Engineer: The target is Polyketide cyclase / dehydrase and lipid transport.

Target sequence: MGTFQVETIIDAPIAAVWDRLAGDIGSIAEWNPGVQESYVLDGAKKTGLGAQRHCDLGNGNHLEEEVVKFEPETAITFRITNSNMPFARADIRFSLASVETGHNNSGSSTKVIVSPDYQLKYGCIGEFLDWSMVKRTYKKGMKNLLGGLKKDVEANQQLQSFFQ

Starting minibinder: DEKNRLRYRIVLWVEDGKLYLKVTDQNGREAEVIFDAEEDEELNMQEAEILARIAMRLARRKARRKGLRAKFKVKKFKNRIEVDVDAKPQ

A model of the two together, with the target as the first chain:
């Protein structure tokens, strides 16, 4: 049994962050450096409850996920439905909240929290290993995910007037 | 014709733990975005490639709003990416 949270502050309105995070779930490879290729599964919708995607992580690992909770501009939860990684189960919740920052004076910023909740297939040994290796690797991957989202959204916000 | 053409130069590079993105248009106007590393983050050329695609997406959208087709010429170096954008009527 493993759980953790990582977070970041993105200098953009919640709607802009939500649109990138959850507007087309198949686009995650465009902003997450840990994903080499991604797409929405055949016949699945781009977002919303029940939407499904495939992610190729570029290290031989892959996973498929389904949206099992969907609260527009508030939260989205992905459940791993297929993977070559040793998860017995994994749910990954993304949650968004508006926060005020004085840095840009352009309005509110967005806090993004990633909250994985997972279990490895190897029972007690898997739970023990989560504390020393798997959890650290997973946490670093989620920090990199948040860094990619932040840079994608913030670059778009800062450059949009130049391209108007 | 020059009125119906857009040209941009997009440059990204990593230096001293920072990621720089600079865009220049045909009139010499510039925009620059600088990212510092977050705690425990190392910025590298993979991150620069992601940002290059963001800038190219914005340039393509601008060209589309003007009824132009954008073409991109990408040059990748060890610590730098340069993109020339040329958008003309089809």
């Amino acid at each position: 049994m493993g759980t953790f949270q990582v977070e970041t502050i993105i200098d953009a309105p919640i709607a802009a962050v939500w649109d990138r995070l959850a507007g087309d779930i198949g686009s995650i490879a465009e902003w997450n450096p840990g994903v080499q290729e991604s797409y929405v599964l055949d016949g699945a919708k781009k977002t919303g409850l029940g939407a499904q995607r495939h992610c190729d992580l570029g290290n031989g690992n892959h996973l498929e996920e389904e949206v099992v909770k969907f609260e527009p501009e508030t939260a989205i939860t992905f459940r791993i439905t297929n993977s070559n990684m040793p998860f017995a189960r994994a749910d990954i919740r993304f949650s968004l909240a508006s926060v005020e920052t004085g840095h840009n004076n352009s309005g509110s910023s967005t806090k993004v929290i990633v909250s994985p909740d997972y279990q490895l297939k190897y029972g007690c040994i898997g739970e023990f290993l989560d504390w020393s290796m798997v959890k650290r690797t997973y946490k670093k991957g989620m920090k990199n995910l948040l860094g990619g989202l932040k840079k994608d959204v913030e670059a778009n916000q800062q450059l949009q007037s130049f391209f108007q | 014709d020059e009125k119906n053409r857009l040209r941009y130069r997009i440059v990204l590079w990593v230096e001293d733990g920072k990621l720089y993105l600079k865009v220049t248009d045909q009139n010499g106007r510039e925009a620059e975005v600088i990212f510092d590393a977050e705690e425990d983050e190392e910025l590298n050329m993979q991150e620069a490639e992601i940002l290059a695609r963001i800038a190219m997406r914005l340039a393509r959208r601008k060209a589309r709003r003007k009824g132009l087709r954008a073409k991109f010429k990408v040059k990748k170096f060890k610590n730098r990416i340069e993109v020339d954008v040329d958008a003309k009527p089809q």

Analyst: All structures, and all effects on binding, are computed rather than measured.

Engineer: What happens with lysine in place of the binder's Arg57 and isoleucine in place of Ala59?

Analyst: Arg57 forms a salt bridge with target Asp152, near the like-charged target Arg20, while Ala59 touches target Phe163. The pair is predicted to weaken binding greatly. No reliable bound arrangement emerges, and the two effects cannot be separated. The starting design stays as the template, the best so far.

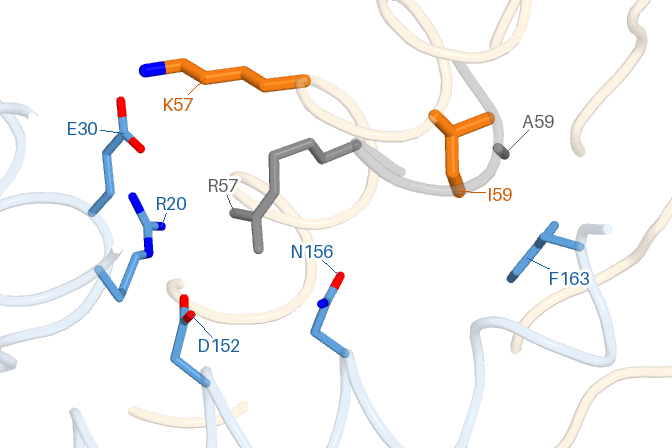
Lysine in place of Arg57 and isoleucine in place of Ala59, overlaid on the template's pose, with old side chains gray, new ones orange, and target residues including Asp152 and Phe163 blue. These views use one predicted model apiece and draw its polar contacts as dashes; a bond that most other predictions lack is treated as absent in the text.

Engineer: And isoleucine in place of both Asp25 and Arg29?

Analyst: Both strand residues touch target Phe162, and Arg29 hydrogen-bonds to its backbone. This design is predicted to diminish binding sharply. Ile25 still meets Phe162, but Ile29 has no lasting target contact. Losing the arginine's interactions may contribute, although binder Lys62 picks up a bond to the same backbone.

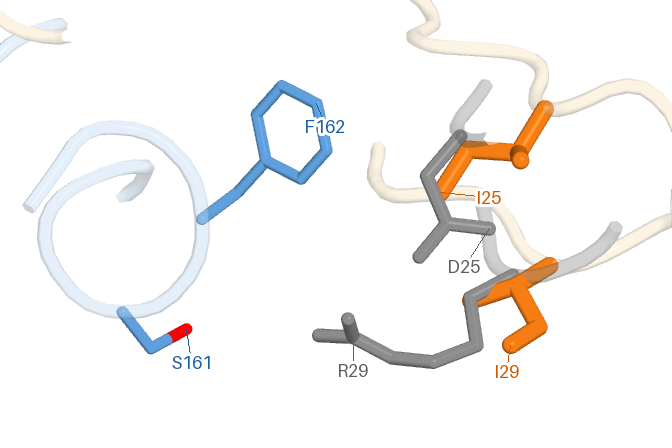
Isoleucine in place of Asp25 and Arg29, with target Ser161 and Phe162.

Engineer: What about threonine in place of both Val33 and Leu58?

Analyst: Val33 rests against target Gln158 and Leu159, and Leu58 against target Asn156, Leu159 and Phe163. Together the substitutions are predicted to destabilize the complex severely, leaving no dependable pose. Two short polar side chains may cover Leu159 poorly, but neither can be singled out.

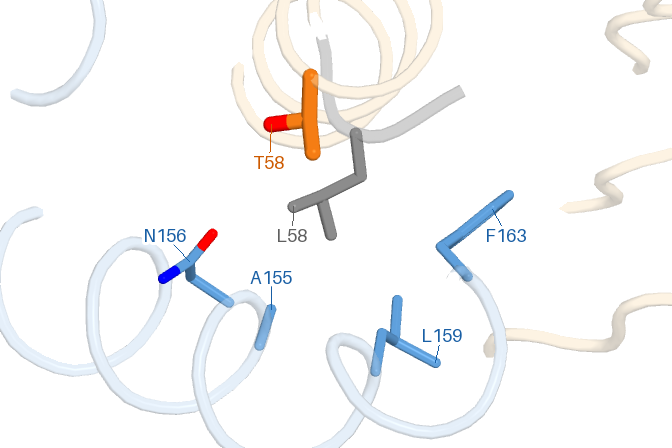
Threonine in place of Leu58, overlaid on the template's pose near target Asn156, Leu159 and Phe163.

Engineer: Suppose asparagine goes in place of Asp1, and tyrosine in place of Phe35?

Analyst: Asp1 has no persistent target contact, while Phe35, on the third strand, lies against target Lys151, Glu154 and Ala155. The design is predicted to weaken binding. Asn1 stays uninvolved. Tyr35 touches Lys151 and hydrogen-bonds to the Ala155 backbone, but binder Leu43 and Glu47 lose their packing against Lys151. Accommodating the hydroxyl may disturb those neighbors.

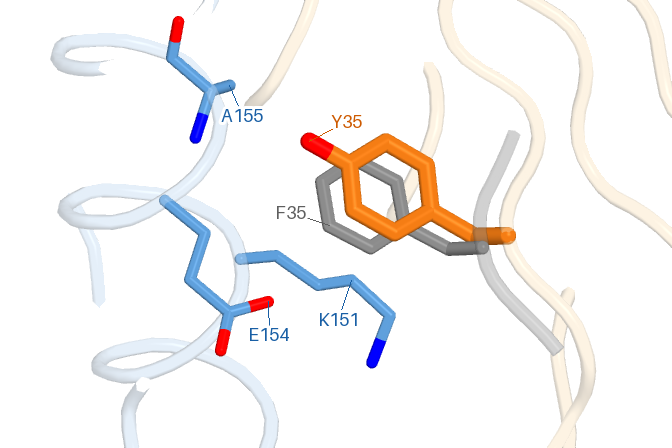
Tyrosine in place of Phe35, with target Lys151, Glu154 and Ala155.

Engineer: How does glutamate in place of Ile54 fare?

Analyst: Ile54, on the binder's helix, sits against target Asp152. This substitution alone is predicted to diminish binding drastically. The binder cannot be placed with confidence, but a likely cause is repulsion between the new carboxylate and Asp152.

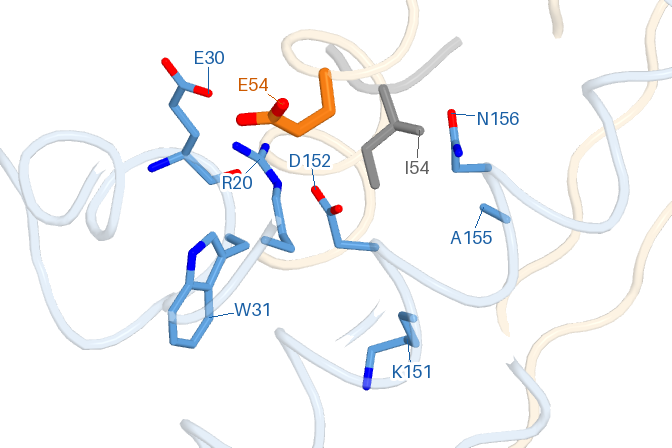
Glutamate in place of Ile54, overlaid on the template's pose near target Asp152, Ala155 and Asn156.

Engineer: And asparagine in place of Gln46?

Analyst: Gln46 hydrogen-bonds to the backbone of target Pro33. Predicted binding is essentially unchanged. The shorter asparagine no longer holds contact with the target, suggesting that this bond contributes little. The template keeps glutamine.

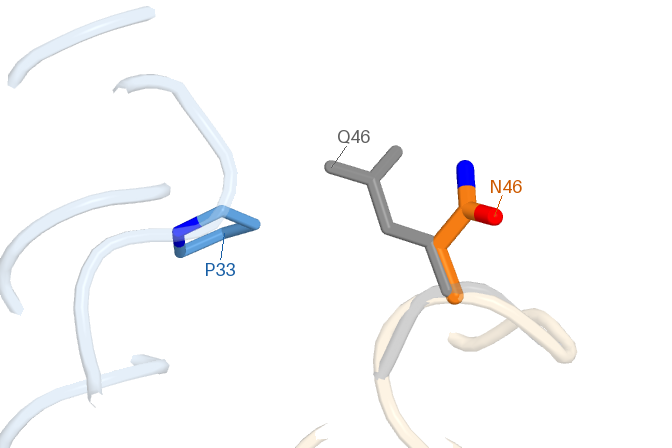
Asparagine in place of Gln46, with target Pro33.

Engineer: What does alanine in place of Arg57 do by itself?

Analyst: This is the arginine that pairs with target Asp152. Its removal is predicted to destabilize the complex greatly, and no trustworthy pose remains. The salt bridge probably outweighs any repulsion from target Arg20. The earlier lysine design kept the charge, but its second substitution leaves open whether lysine could serve.

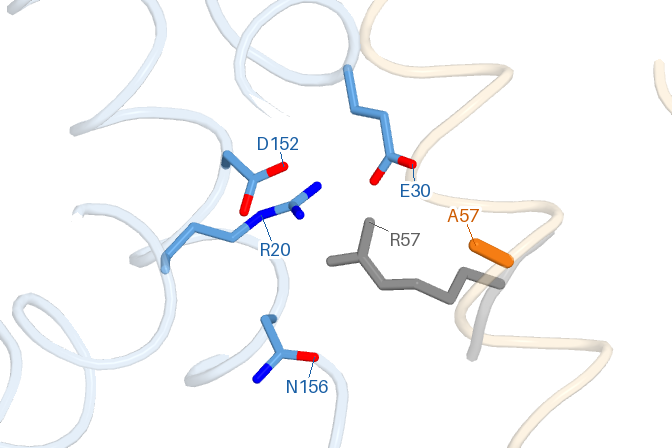
Alanine in place of Arg57, overlaid on the template's pose near target Arg20 and Asp152.

Engineer: What about glutamine in place of Phe35?

Analyst: The ring spans target Lys151, Glu154 and Ala155. Glutamine is predicted to diminish binding. It touches Lys151 and bonds to its backbone, but binder Glu38 leaves target Lys150, and binder Asp40 and Glu41 lose salt bridges to target Lys143 and Lys151. As with tyrosine, a new hydrogen bond seems not to repay the disruption nearby.

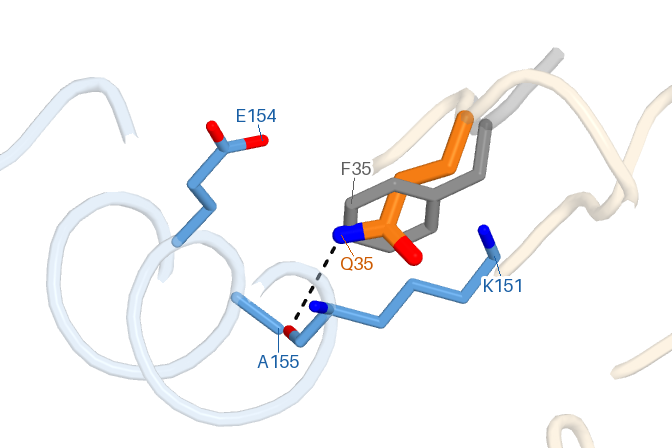
Glutamine in place of Phe35, with target Lys151, Glu154 and Ala155.

Engineer: And methionine in place of Ile50, with valine in place of Ile54?

Analyst: Ile50 touches target Trp31 and Pro33, and Ile54 touches target Asp152. The pair is predicted to strengthen binding and becomes the template. Both positions keep their partners, while Met50 adds target Asn32 and Val54 adds target Ala155 and Asn156. A flexible chain beside a smaller nonpolar one may seat the helix better, though neither earns the credit alone.

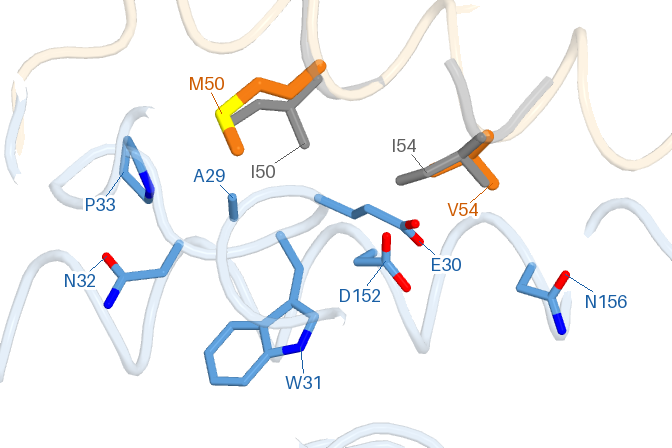
Methionine in place of Ile50 and valine in place of Ile54, with target Trp31, Asn32, Pro33, Asp152 and Asn156.

Engineer: What follows from arginine in place of Ala31 and proline in place of Leu51?

Analyst: Binder Ala31 meets target Phe162, and Leu51 meets target Lys151. The combination is predicted to destabilize the complex. Arg31 retains Phe162 and hydrogen-bonds to target Ser161 and the Gln158 backbone, whereas Pro51 loses regular contact. Proline may distort the helix enough to outweigh those bonds, but arginine's own effect is unknown.

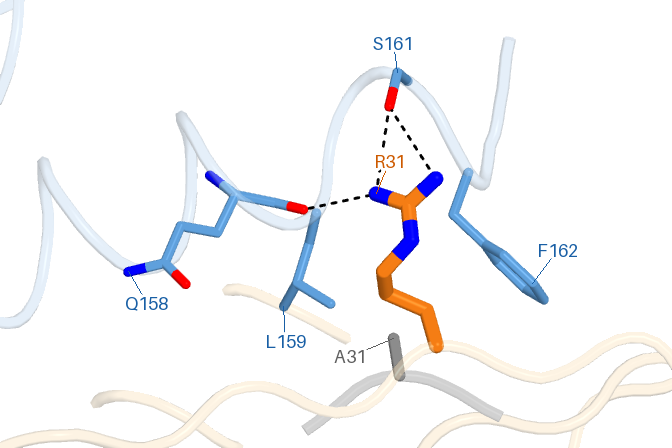
Arginine in place of Ala31, with target Gln158, Ser161 and Phe162.

Engineer: How about valine in place of Leu43 and leucine in place of Met50?

Analyst: Leu43 contacts target Lys151, and Met50 covers target Trp31, Asn32 and Pro33. The design is predicted to preserve binding, so the template stands. Val43 only grazes Lys151, Leu50 meets target Glu30, Trp31 and Pro33, and binder Glu38 gains a salt bridge to target Lys150. Gains and losses may balance.

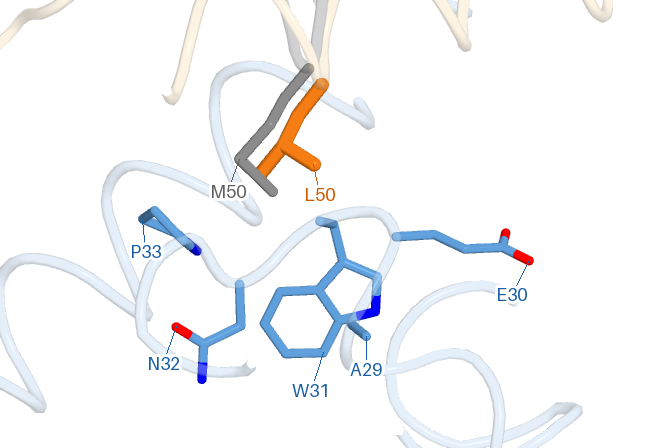
Leucine in place of Met50, with target Glu30, Trp31, Asn32 and Pro33.

Engineer: And phenylalanine in place of Arg29, with lysine in place of Ala55?

Analyst: Arg29 lies against target Phe162 and bonds to its backbone, while Ala55 just brushes target Leu159 and Phe163. These substitutions are predicted to weaken binding severely, with no credible pose. Phenylalanine cannot make that bond, and lysine may crowd a nonpolar patch with a charge. Either could be responsible.

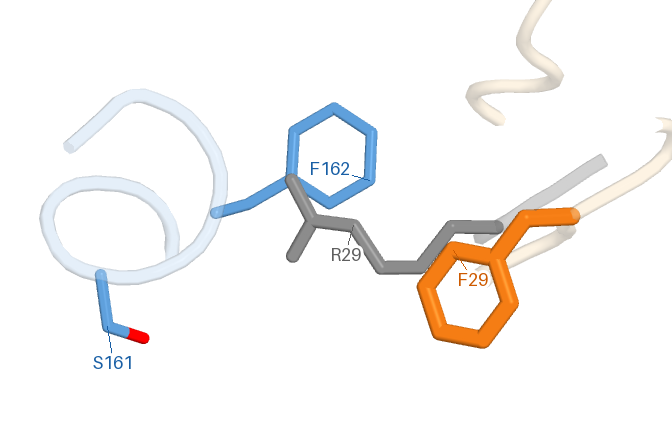
Phenylalanine in place of Arg29, overlaid on the template's pose near target Ser161 and Phe162.

Engineer: What happens with tyrosine in place of Glu47?

Analyst: Glu47, on the helix, touches target Lys151 and forms a salt bridge with it. Tyrosine is predicted to boost binding and joins the template. It lies across target Pro33, Gly147, Gly148 and Lys151 and hydrogen-bonds to the backbone of target Asn144. The glycines probably leave room for a flat ring, whose fit outweighs losing the Lys151 salt bridges from binder Glu47 and Glu41.

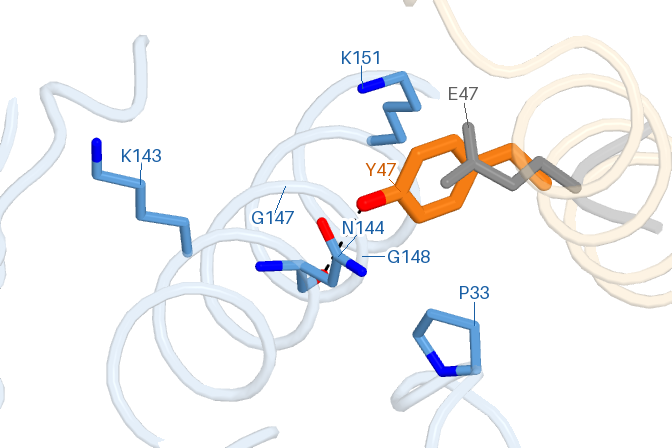
Tyrosine in place of Glu47, with target Pro33, Asn144, Gly147, Gly148 and Lys151.

Engineer: And glutamate in place of Asp36?

Analyst: Asp36, on the third strand, scarcely reaches target Lys151. Binding is predicted to stay about level. Glutamate has the same charge and the same marginal contact, which probably explains why. It is not carried forward.

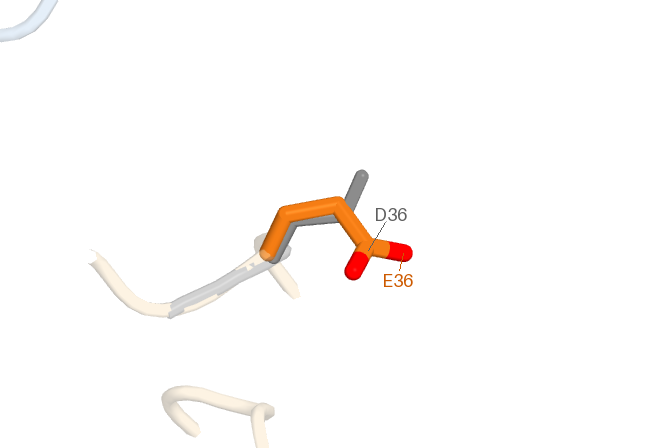
Glutamate in place of Asp36, with no target residue close enough to draw.

Engineer: What about serine in place of Lys73?

Analyst: Lys73, on the fourth strand, has no consistent target partner. The substitution is predicted to leave binding much as it is. Serine finds no partner either, so the position appears peripheral, and the template keeps lysine.

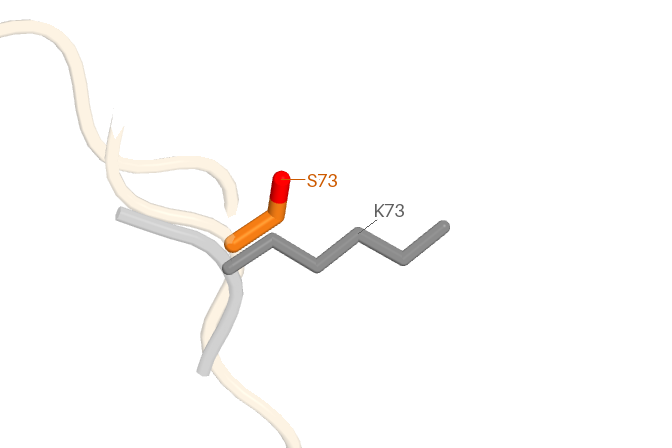
Serine in place of Lys73, with no target residue near enough to show.

Engineer: How does glutamine in place of Leu58 fare?

Analyst: Leu58 nestles against target Asn156, Leu159 and Phe163. Glutamine is predicted to maintain binding, leaving the template as it is. It still touches Leu159 and Phe163 and hydrogen-bonds to both the side chain and backbone of Asn156. Those bonds may offset its polarity, so polarity at this position alone seems insufficient to explain the earlier double-threonine result.

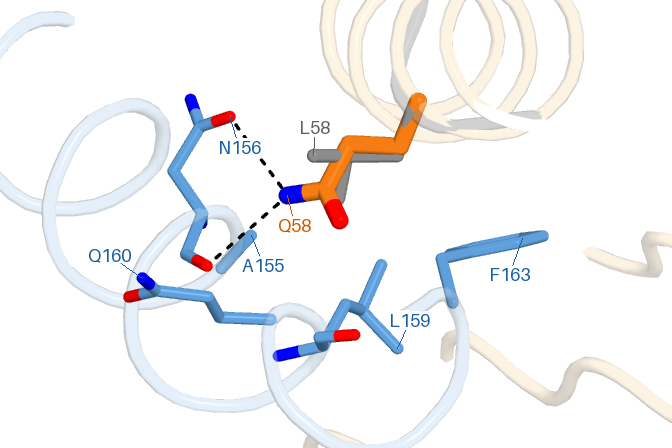
Glutamine in place of Leu58, with target Asn156, Leu159 and Phe163.

Engineer: Which design is best overall?

Analyst: The one with tyrosine in place of Glu47, methionine in place of Ile50 and valine in place of Ile54. Together these are predicted to strengthen binding greatly over the start, with a confidently modelled interface.

Final sequence: DEKNRLRYRIVLWVEDGKLYLKVTDQNGREAEVIFDAEEDEELNMQYAEMLARVAMRLARRKARRKGLRAKFKVKKFKNRIEVDVDAKPQ

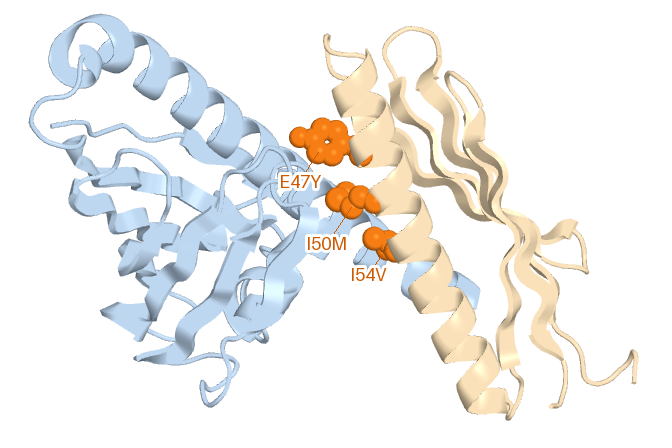
The whole final complex, with the target pale blue, the binder pale orange, and the substituted Tyr47, Met50 and Val54 side chains as orange spheres.

Engineer: What does this target want from a binder?

Analyst: Along the binder's helix, the predictions favor tyrosine at 47 over target Gly147 and Gly148, a nonpolar chain such as methionine at 50 against target Trp31, and a compact nonpolar residue at 54 with arginine at 57, both beside target Asp152. Leucine or glutamine at 58 covers target Leu159 and Phe163. On the strands they favor phenylalanine at 35 against target Lys151 and, judging only from paired substitutions, keeping Val33 against target Leu159 and Asp25 and Arg29 against target Phe162. Binder positions 36, 46 and 73 tolerate the substitutions tried.

The predictions disfavor a negative charge at 54, alanine at 57 and polar replacements at 35. With less certainty, since each comes paired with another substitution, they also argue against proline at 51, lysine at 55, isoleucine at 59 and threonines at 33 and 58.